The target is an HTH merR-type domain-containing protein from Cyanobacteriota.

Target sequence: MRVLALASQGSVSAKPAASLRIGEVARRTGLPVKTIRYYCDEGLLQPRARSEAGYRLFDEENLAELTIIRSLRAIDVSISELAKILEVRRAGVCNCSVLKDSIAAKMESINLRIDELAASKDELARLLASWQDCGGLKPDR

Starting minibinder sequence: PPPPEELEEEAERRFREYLASESEEEEEGAGGGEENFVVEGKFAARKLALDLEIIHKFMFDTKLPMEFAERIEAAETEEELEAIGRDIRAR

Predicted complex (target, then binder):
């Protein structure tokens, strides 16, 4: 059952009028305003419109894109690869292999860090096991 | 022409220089201050995994279910994250 927009048709995508300013977008996505601005300036994110005063206005699709950007940056997907992924998504073409490859590479990077941290912990454990109580005098020779 | 790795490094350098530069973001809640999304612990790693699950499952939906993304961001306990994960998989 249609609720309201019988006359307006399900129009193209989110024309919902939610016109969010960059500060609200930052609060909802957890991204700094400066970072969101960079994504706009580089074309990764295209704000829905600008207000009469010139402020960027965002909608729910922009929030979805920022969630994708935030998550993929966290697994070290580069800005250039992100641009390609978003372009493909906007065109409706599926390319899950890029996501899988990026996750696998991030997992390998994390494994290397785990090994490094484990080695550091072992070194500290050996140091601690060799320490004597602080009340003793240390020979100088 | 430079190797692709150098082009990627240059792009990342420009990103960092941009974030370091002076700019006047106004009317923003100075909210999150992290410029990078370093995974800093088990709880953060679980949030990231849930975000990636949403992306993998719904990437080409015309409307990513942002209610999940907002719940993940707001979650403060592992029980909340488990409940969100169950809801994502049930959708």

All structures and binding effects described here are computed predictions, not measurements.

## Design 1

Given G32F/F60W/E73Y, the binder will likely bind the target no differently. Its new Phe32 meets target Pro32, while Trp60 keeps target Arg89 and Cys94 but exchanges Val93 for Asn95 and Cys96. Binder Tyr73 gives up a salt bridge to target Arg70 and rests against Thr29 and Gly30. Gains and losses may cancel, and the starting sequence remains the baseline.

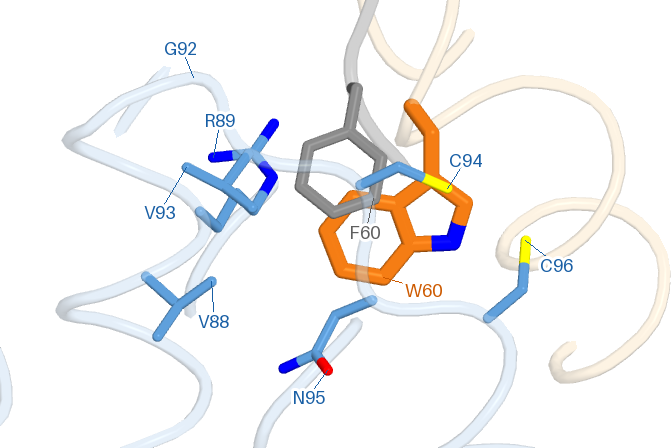
F60W beside target Arg89 and Val93 to Cys96, with the old side chain gray, the new one orange and target residues blue. Dashes in these pictures mark polar contacts in a single prediction; a bond that most other predictions lack is treated as absent in the text.

## Design 2

With M59W/T62A, the binder is predicted to grip the target far better. Its loop residue Trp59 keeps methionine's backbone hydrogen bond to target Arg89 and adds packing against Ile68, Ile85 and Arg89. Binder Ala62 only grazes the target, and contacts from binder Leu64 and Glu73 are lost. The broad indole ring covering nonpolar surface is the likelier source of the gain, though the mutations are not separated. This becomes the baseline.

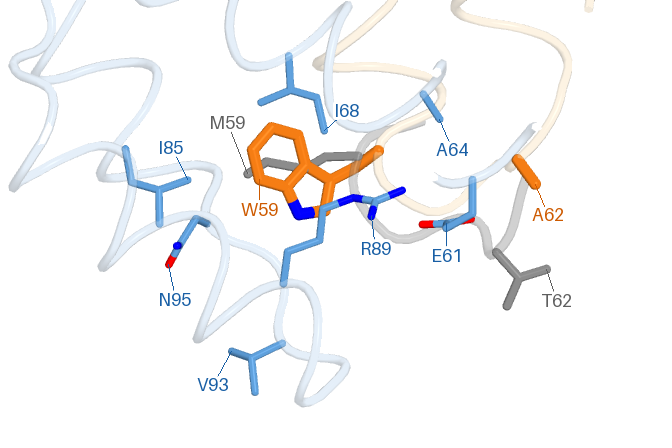
M59W/T62A near target Glu61, Ala64, Ile68, Ile85 and Arg89.

## Design 3

Grafting N36R/K63R onto the baseline loosens its predicted grip. Binder position 36 stays out of contact, and Arg63 lies against target Glu60 as lysine did. The pose shifts, however, and binder Ile55 in helix 2 loses target Thr67, Ser71 and Leu72. That lost packing may outweigh a restored salt bridge from binder Glu73. Neither mutation is kept.

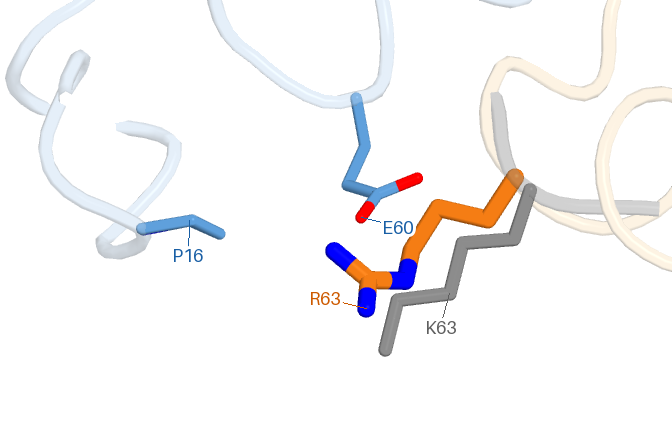
K63R with target Pro16 and Glu60.

## Design 4

Computationally, the binder carrying L19D/A62Q compares unfavorably with the baseline. Leu19, in its first helix, packs against target Lys34 and Thr35 and hydrogen-bonds to Lys34 through its backbone; aspartate preserves none of this. Binder Gln62 reaches target Glu61 and the Arg89 backbone, but the pose moves and other helix 1 contacts disappear. The new polar contact apparently cannot compensate, so the baseline stands.

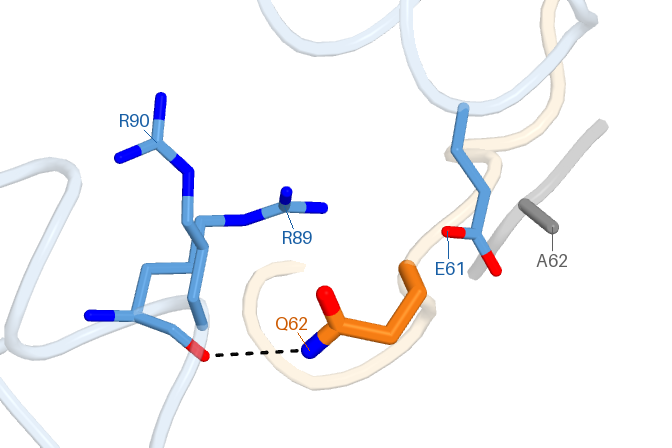
A62Q near target Glu61, Arg89 and Arg90, with the old binder laid onto the new pose.

## Design 5

S21G/E27R versus the baseline: equivalent in predicted binding. Binder Ser21 only brushes target Lys34, and neither Gly21 nor either side chain at binder position 27 makes a lasting contact. Even a charge reversal seems to matter little in this loop, and the pair is not carried forward.

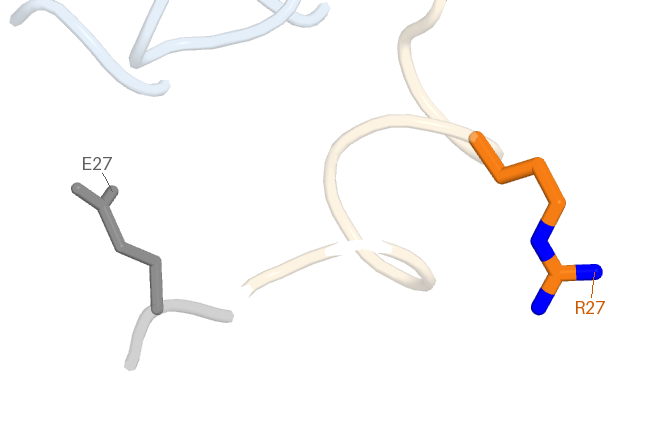
E27R, with the old binder laid onto the new pose and no target residue close enough to draw.

## Design 6

If the binder receives F15K/A30L, it will likely bind about as well as the baseline. Its Phe15 sits against target Thr35, Tyr38, Tyr39, Arg73 and Ile79, whereas Lys15 holds none of them, and position 30 remains unengaged. In the shifted pose, binder Glu12 also loses its contacts, while Glu22 pairs with target Arg37. The contacts do not explain why so much loss is tolerated. The baseline is unchanged.

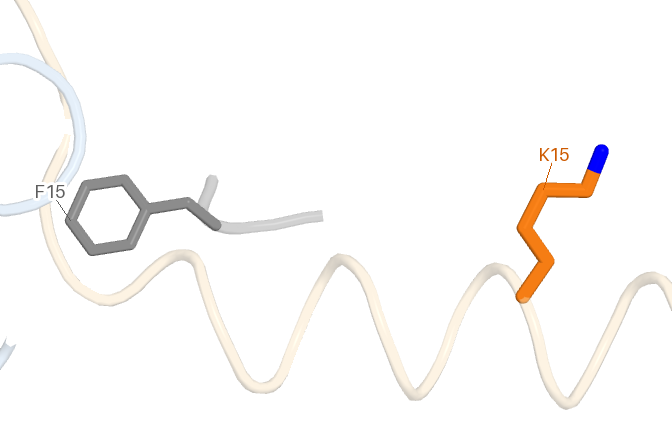
F15K, with the old binder laid onto the new pose and no target residue within drawing range.

## Design 7

With E25Y/E27L, the modelled grip is far worse. Neither binder loop position has a stable target contact before or after, although binder Met66 in helix 3 loses target Arg28 and Thr29. Replacing two acids with hydrophobic residues could disturb the loop or its attraction to basic target residues, but the contacts hardly account for so large a drop. Both mutations are discarded.

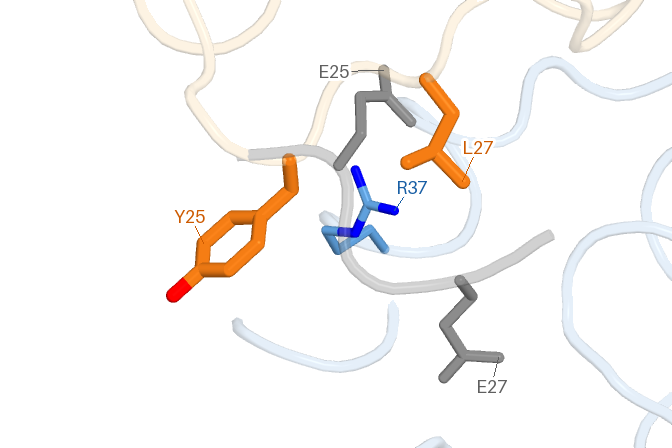
E25Y/E27L near target Arg37, with the old binder laid onto the new pose.

## Design 8

Adding G32P/V39I to the baseline leaves its predicted grip unchanged. Binder position 32 stays clear of the target, while position 39 trades a glancing contact with target Ala74 for equally faint ones with Lys106 and Ile110. A stiffer loop and an extra methylene seem to offer little here, and neither is retained.

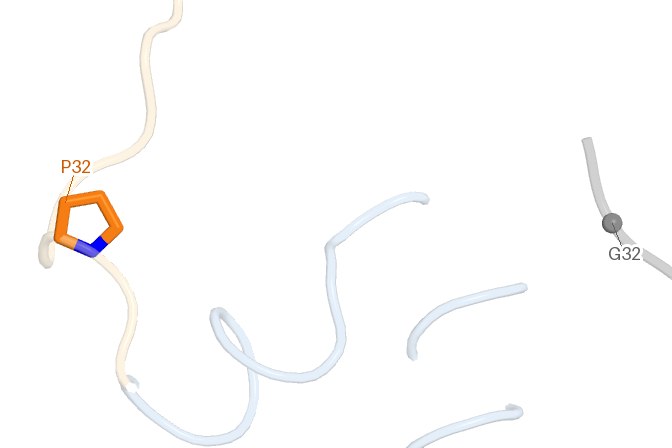
G32P, with the old binder laid onto the new pose and no target residue near enough to show.

## Design 9

In the calculations, the binder carrying E27R/K63M binds less well than the baseline. Its Arg27 again finds no partner, and Met63 loses the contact that lysine makes with target Glu60. Since E27R is tolerated in design 5, suspicion falls on removing the positive charge beside that glutamate. The baseline stays.

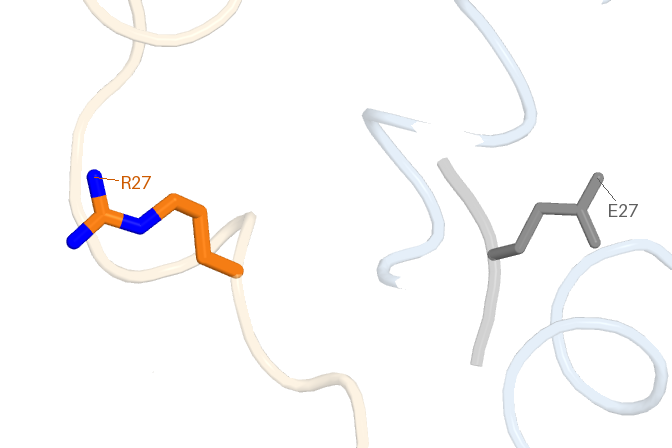
E27R, with the old binder laid onto the new pose and no target residue close enough to appear.

## Design 10

G29E/W59M/P65F versus the baseline: weaker predicted binding. Binder Met59 still holds target Arg89 and touches Cys94, but abandons Ile68 and Ile85. Binder Phe65 extends proline's contact with target Thr67 to Ala64 and Ile68, while Glu29 engages nothing and binder Ile55 loses some packing. An aromatic ring at position 65 apparently cannot stand in for the tryptophan, and the set is dropped.

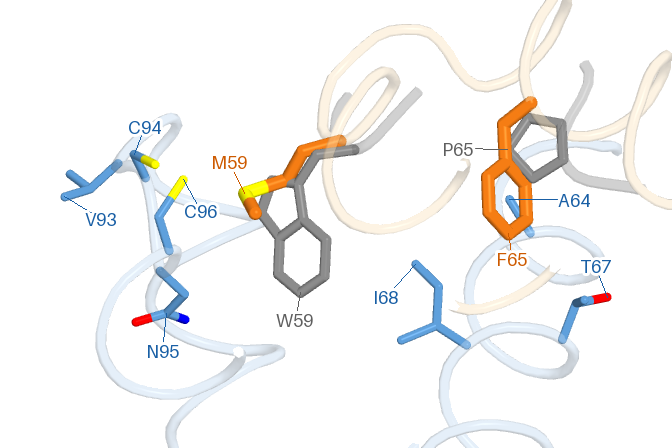
W59M/P65F near target Ala64, Thr67, Ile68 and Cys94.

## Design 11

Given F15M/H56D, the binder will likely bind much as the baseline does. Its Met15 loses the phenylalanine's packing and the pose shifts, while Asp56 touches target Leu99 just as histidine did. As in design 6, the prediction seems insensitive to loosening helix 1. Neither mutation is adopted.

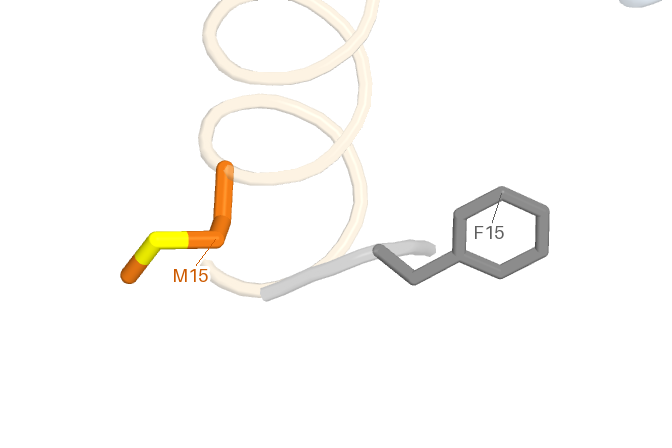
F15M, with the old binder laid onto the new pose and no target residue close enough to draw.

## Design 12

With E22D/E34A/W59F, the binder is expected to grip far worse. No reliable pose emerges, so the new contacts cannot be read. In the baseline, binder Glu22 and Glu34 have little or no contact, whereas Trp59 spans target Ile68, Ile85 and Arg89. Shrinking that ring is a plausible but unproven cause, and the baseline holds.

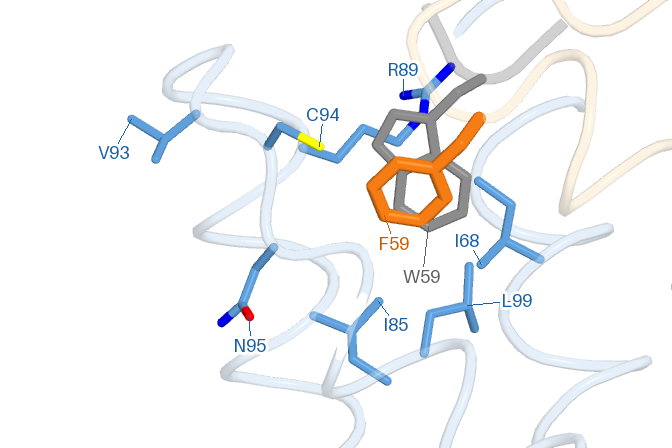
W59F with target Ile68, Ile85, Arg89 and Cys94.

## Design 13

Grafting G33D/E70Y onto the baseline weakens its computed grip. Binder Asp33 loses glycine's backbone hydrogen bond to target Gly30. In helix 3, binder Tyr70 still lies against target Arg28 but cannot form glutamate's salt bridge, and binder Met66 loses Arg28 and Thr29. Either lost polar interaction could be responsible, and both original residues are kept.

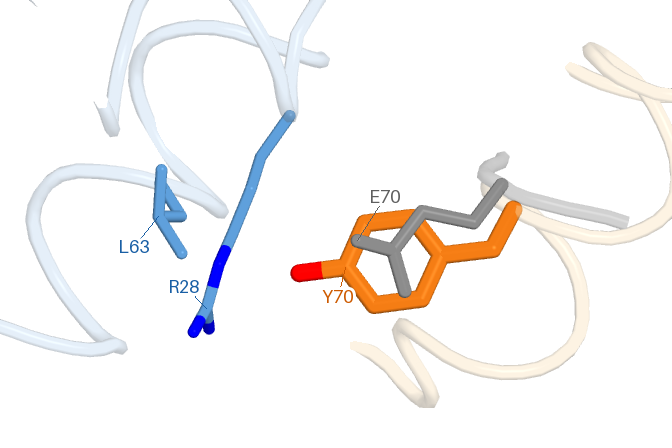
E70Y beside target Arg28 and Leu63.

## Design 14

Computationally, the binder carrying A11S/K63R/E73D compares favorably with the baseline. Where alanine only skims target Tyr38, binder Ser11 fits against Ile79 and Ser80 and hydrogen-bonds to the Ser80 backbone. Binder Arg63 now forms a salt bridge with target Glu60, and Asp73 forms one with target Arg70. Each adds a polar partnership, so none can take sole credit; K63R forms no such bridge in design 3. All three enter the new baseline.

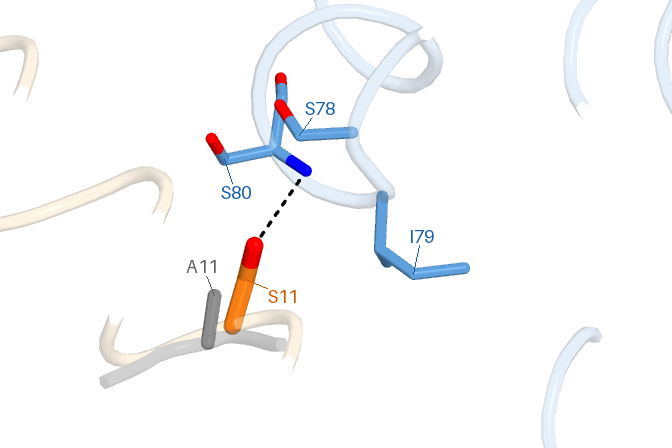
A11S beside target Ser78, Ile79 and Ser80.

## Design 15

S11D/W59F/D73E versus the baseline: far weaker predicted binding. Binder Asp11 loses serine's hydrogen bond to target Ser80, Phe59 keeps target Ile85 and Arg89 but misses Ile68 and Asn95, and Glu73 slips out of the salt bridge with target Arg70. Three sites weaken together, which probably explains the size of the loss. The baseline is retained.

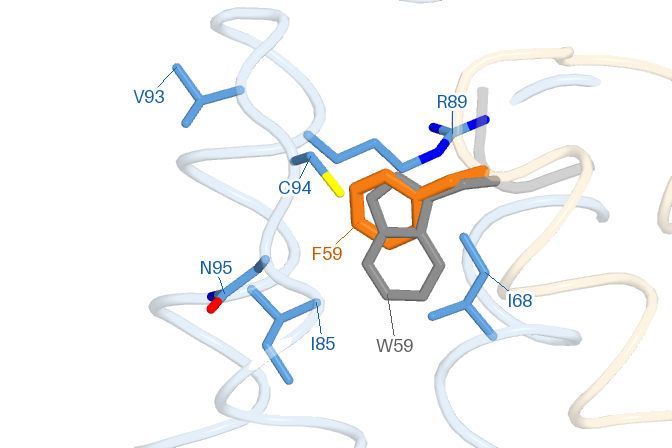
W59F near target Ile68, Ile85, Arg89 and Asn95.

## Design 16

If the binder is given E8D/F15I, it will likely bind no differently. Its Asp8 leaves target Ser78 but also escapes glutamate's close approach to the like-charged target Glu81. Binder Ile15 makes no stable contact, and in the shifted pose binder Ser11 and Glu12 lose polar partners. Relief of repulsion may offset some of this, although other replacements of Phe15 are tolerated without it. The baseline does not change.

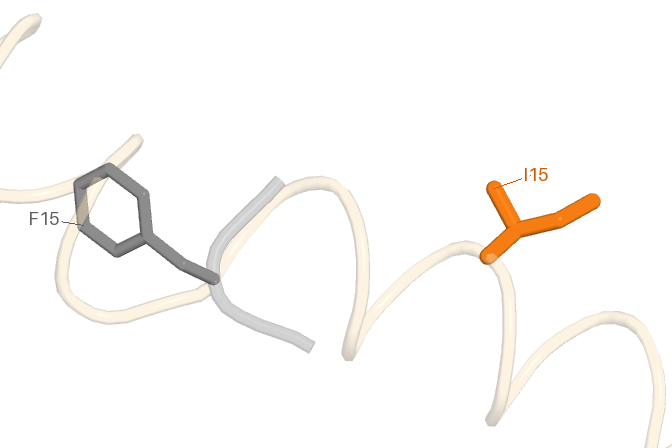
F15I, with the old binder laid onto the new pose and no target residue within drawing range.

## Design 17

With L7E/E8A, the binder is predicted to grip the target better. Near the start of helix 1, its Glu7 packs against target Ser80, which leucine scarcely reached, and forms a salt bridge with Lys84. Binder Ala8 gives up most contact with target Ser78 but removes the acid beside Glu81. Moving the negative charge by one residue appears to exchange repulsion for attraction. The pair becomes part of the baseline.

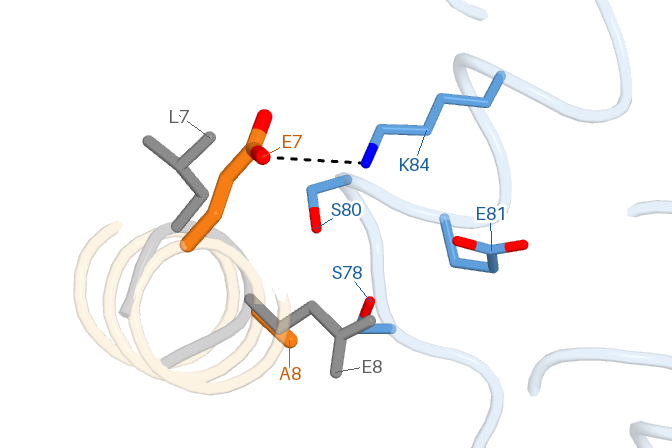
L7E/E8A near target Ser78, Ser80, Glu81 and Lys84.

## Design 18

Introducing W59F/A62T into the baseline loosens its predicted grip. Binder Phe59 reaches target Ile68, Arg89 and Cys94 but not Ile85, and binder Ile55 loses target Thr67. Binder Thr62 adds packing against target Glu60 and a hydrogen bond to Glu61, evidently without making up the difference. Here and in design 15, phenylalanine covers only one of the two isoleucines that tryptophan spans. Neither mutation is kept.

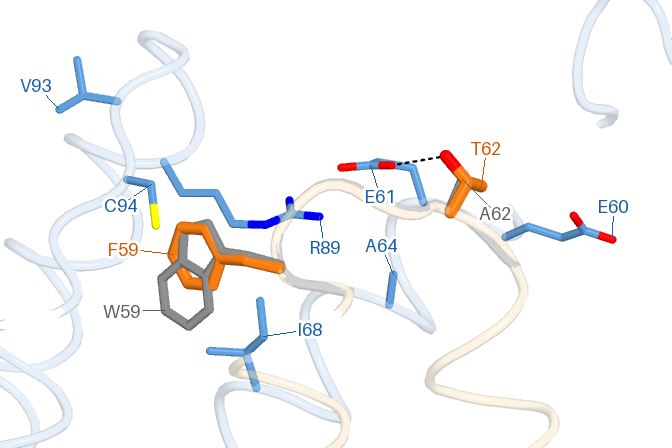
W59F/A62T near target Glu60, Glu61, Ile68, Arg89 and Cys94.

## Design 19

In the calculations, the binder carrying R14P/A69E binds far less well than the baseline. Its Glu69 gains packing against target Thr67 and a salt bridge with Arg70. Pro14, however, replaces an arginine that only grazes target Tyr38, and the pose shifts, detaching binder Glu7 from target Ser80 and Lys84 and binder Ser11 from Ile79. Proline lacks a backbone amide hydrogen and may distort helix 1. The pair is rejected.

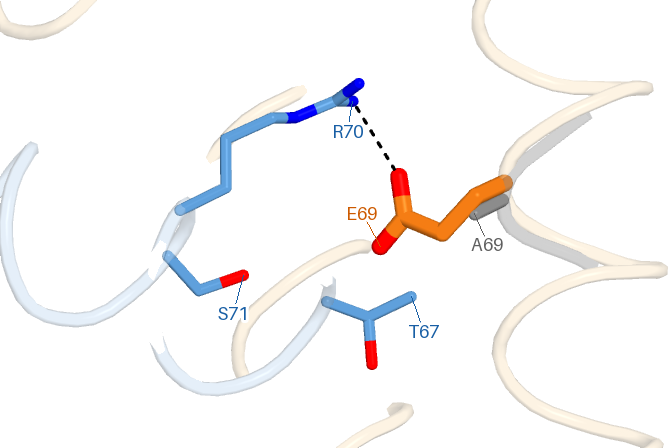
A69E beside target Thr67, Arg70 and Ser71.

## What the predictions favor

The best design overall is design 17, which carries L7E/E8A/A11S/M59W/T62A/K63R/E73D. It is predicted to bind far better than the starting binder, with a confidently modelled interface.

Final sequence: PPPPEEEAEESERRFREYLASESEEEEEGAGGGEENFVVEGKFAARKLALDLEIIHKFWFDARLPMEFAERIDAAETEEELEAIGRDIRAR

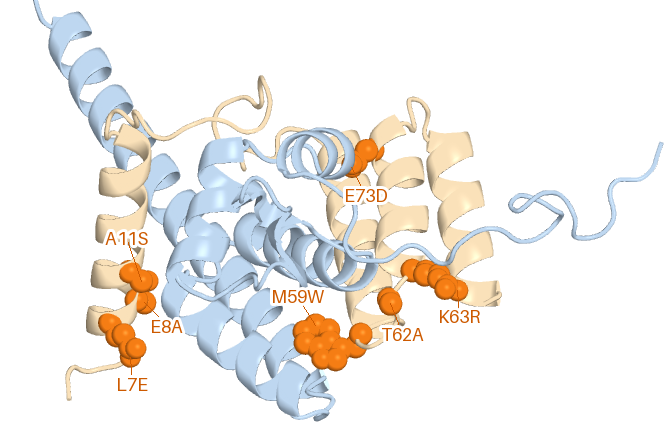
The final complex, with the target pale blue, the binder pale orange and side chains that differ from the start as orange spheres.

The predictions favor a hydrophobic center. Binder Leu48, Leu52 and Ile55 cover target Ile68, Leu72, Ile75 and Ile103, while Phe60 and Met66 pack on either side. Tryptophan is preferred at binder position 59, where it spans target Ile68 and Ile85. Every design that replaces it fares worse, although always alongside other mutations.

Around this center, the models favor matched charges: binder Glu7 with target Lys84, Arg63 with target Glu60, Glu70 with target Arg28, and Asp51 and Asp73 with target Arg70. A small hydrogen-bonding residue suits binder position 11, facing the target's Ser80 backbone. Binder Phe15 makes many contacts yet appears replaceable, so contact alone is a poor guide to importance.

The predictions argue against a smaller side chain at binder position 59, an acid facing target Glu81, and proline within helix 1. They also caution against aspartate in place of binder Leu19, removing the charge at positions 63 or 70, and making both loop positions 25 and 27 hydrophobic.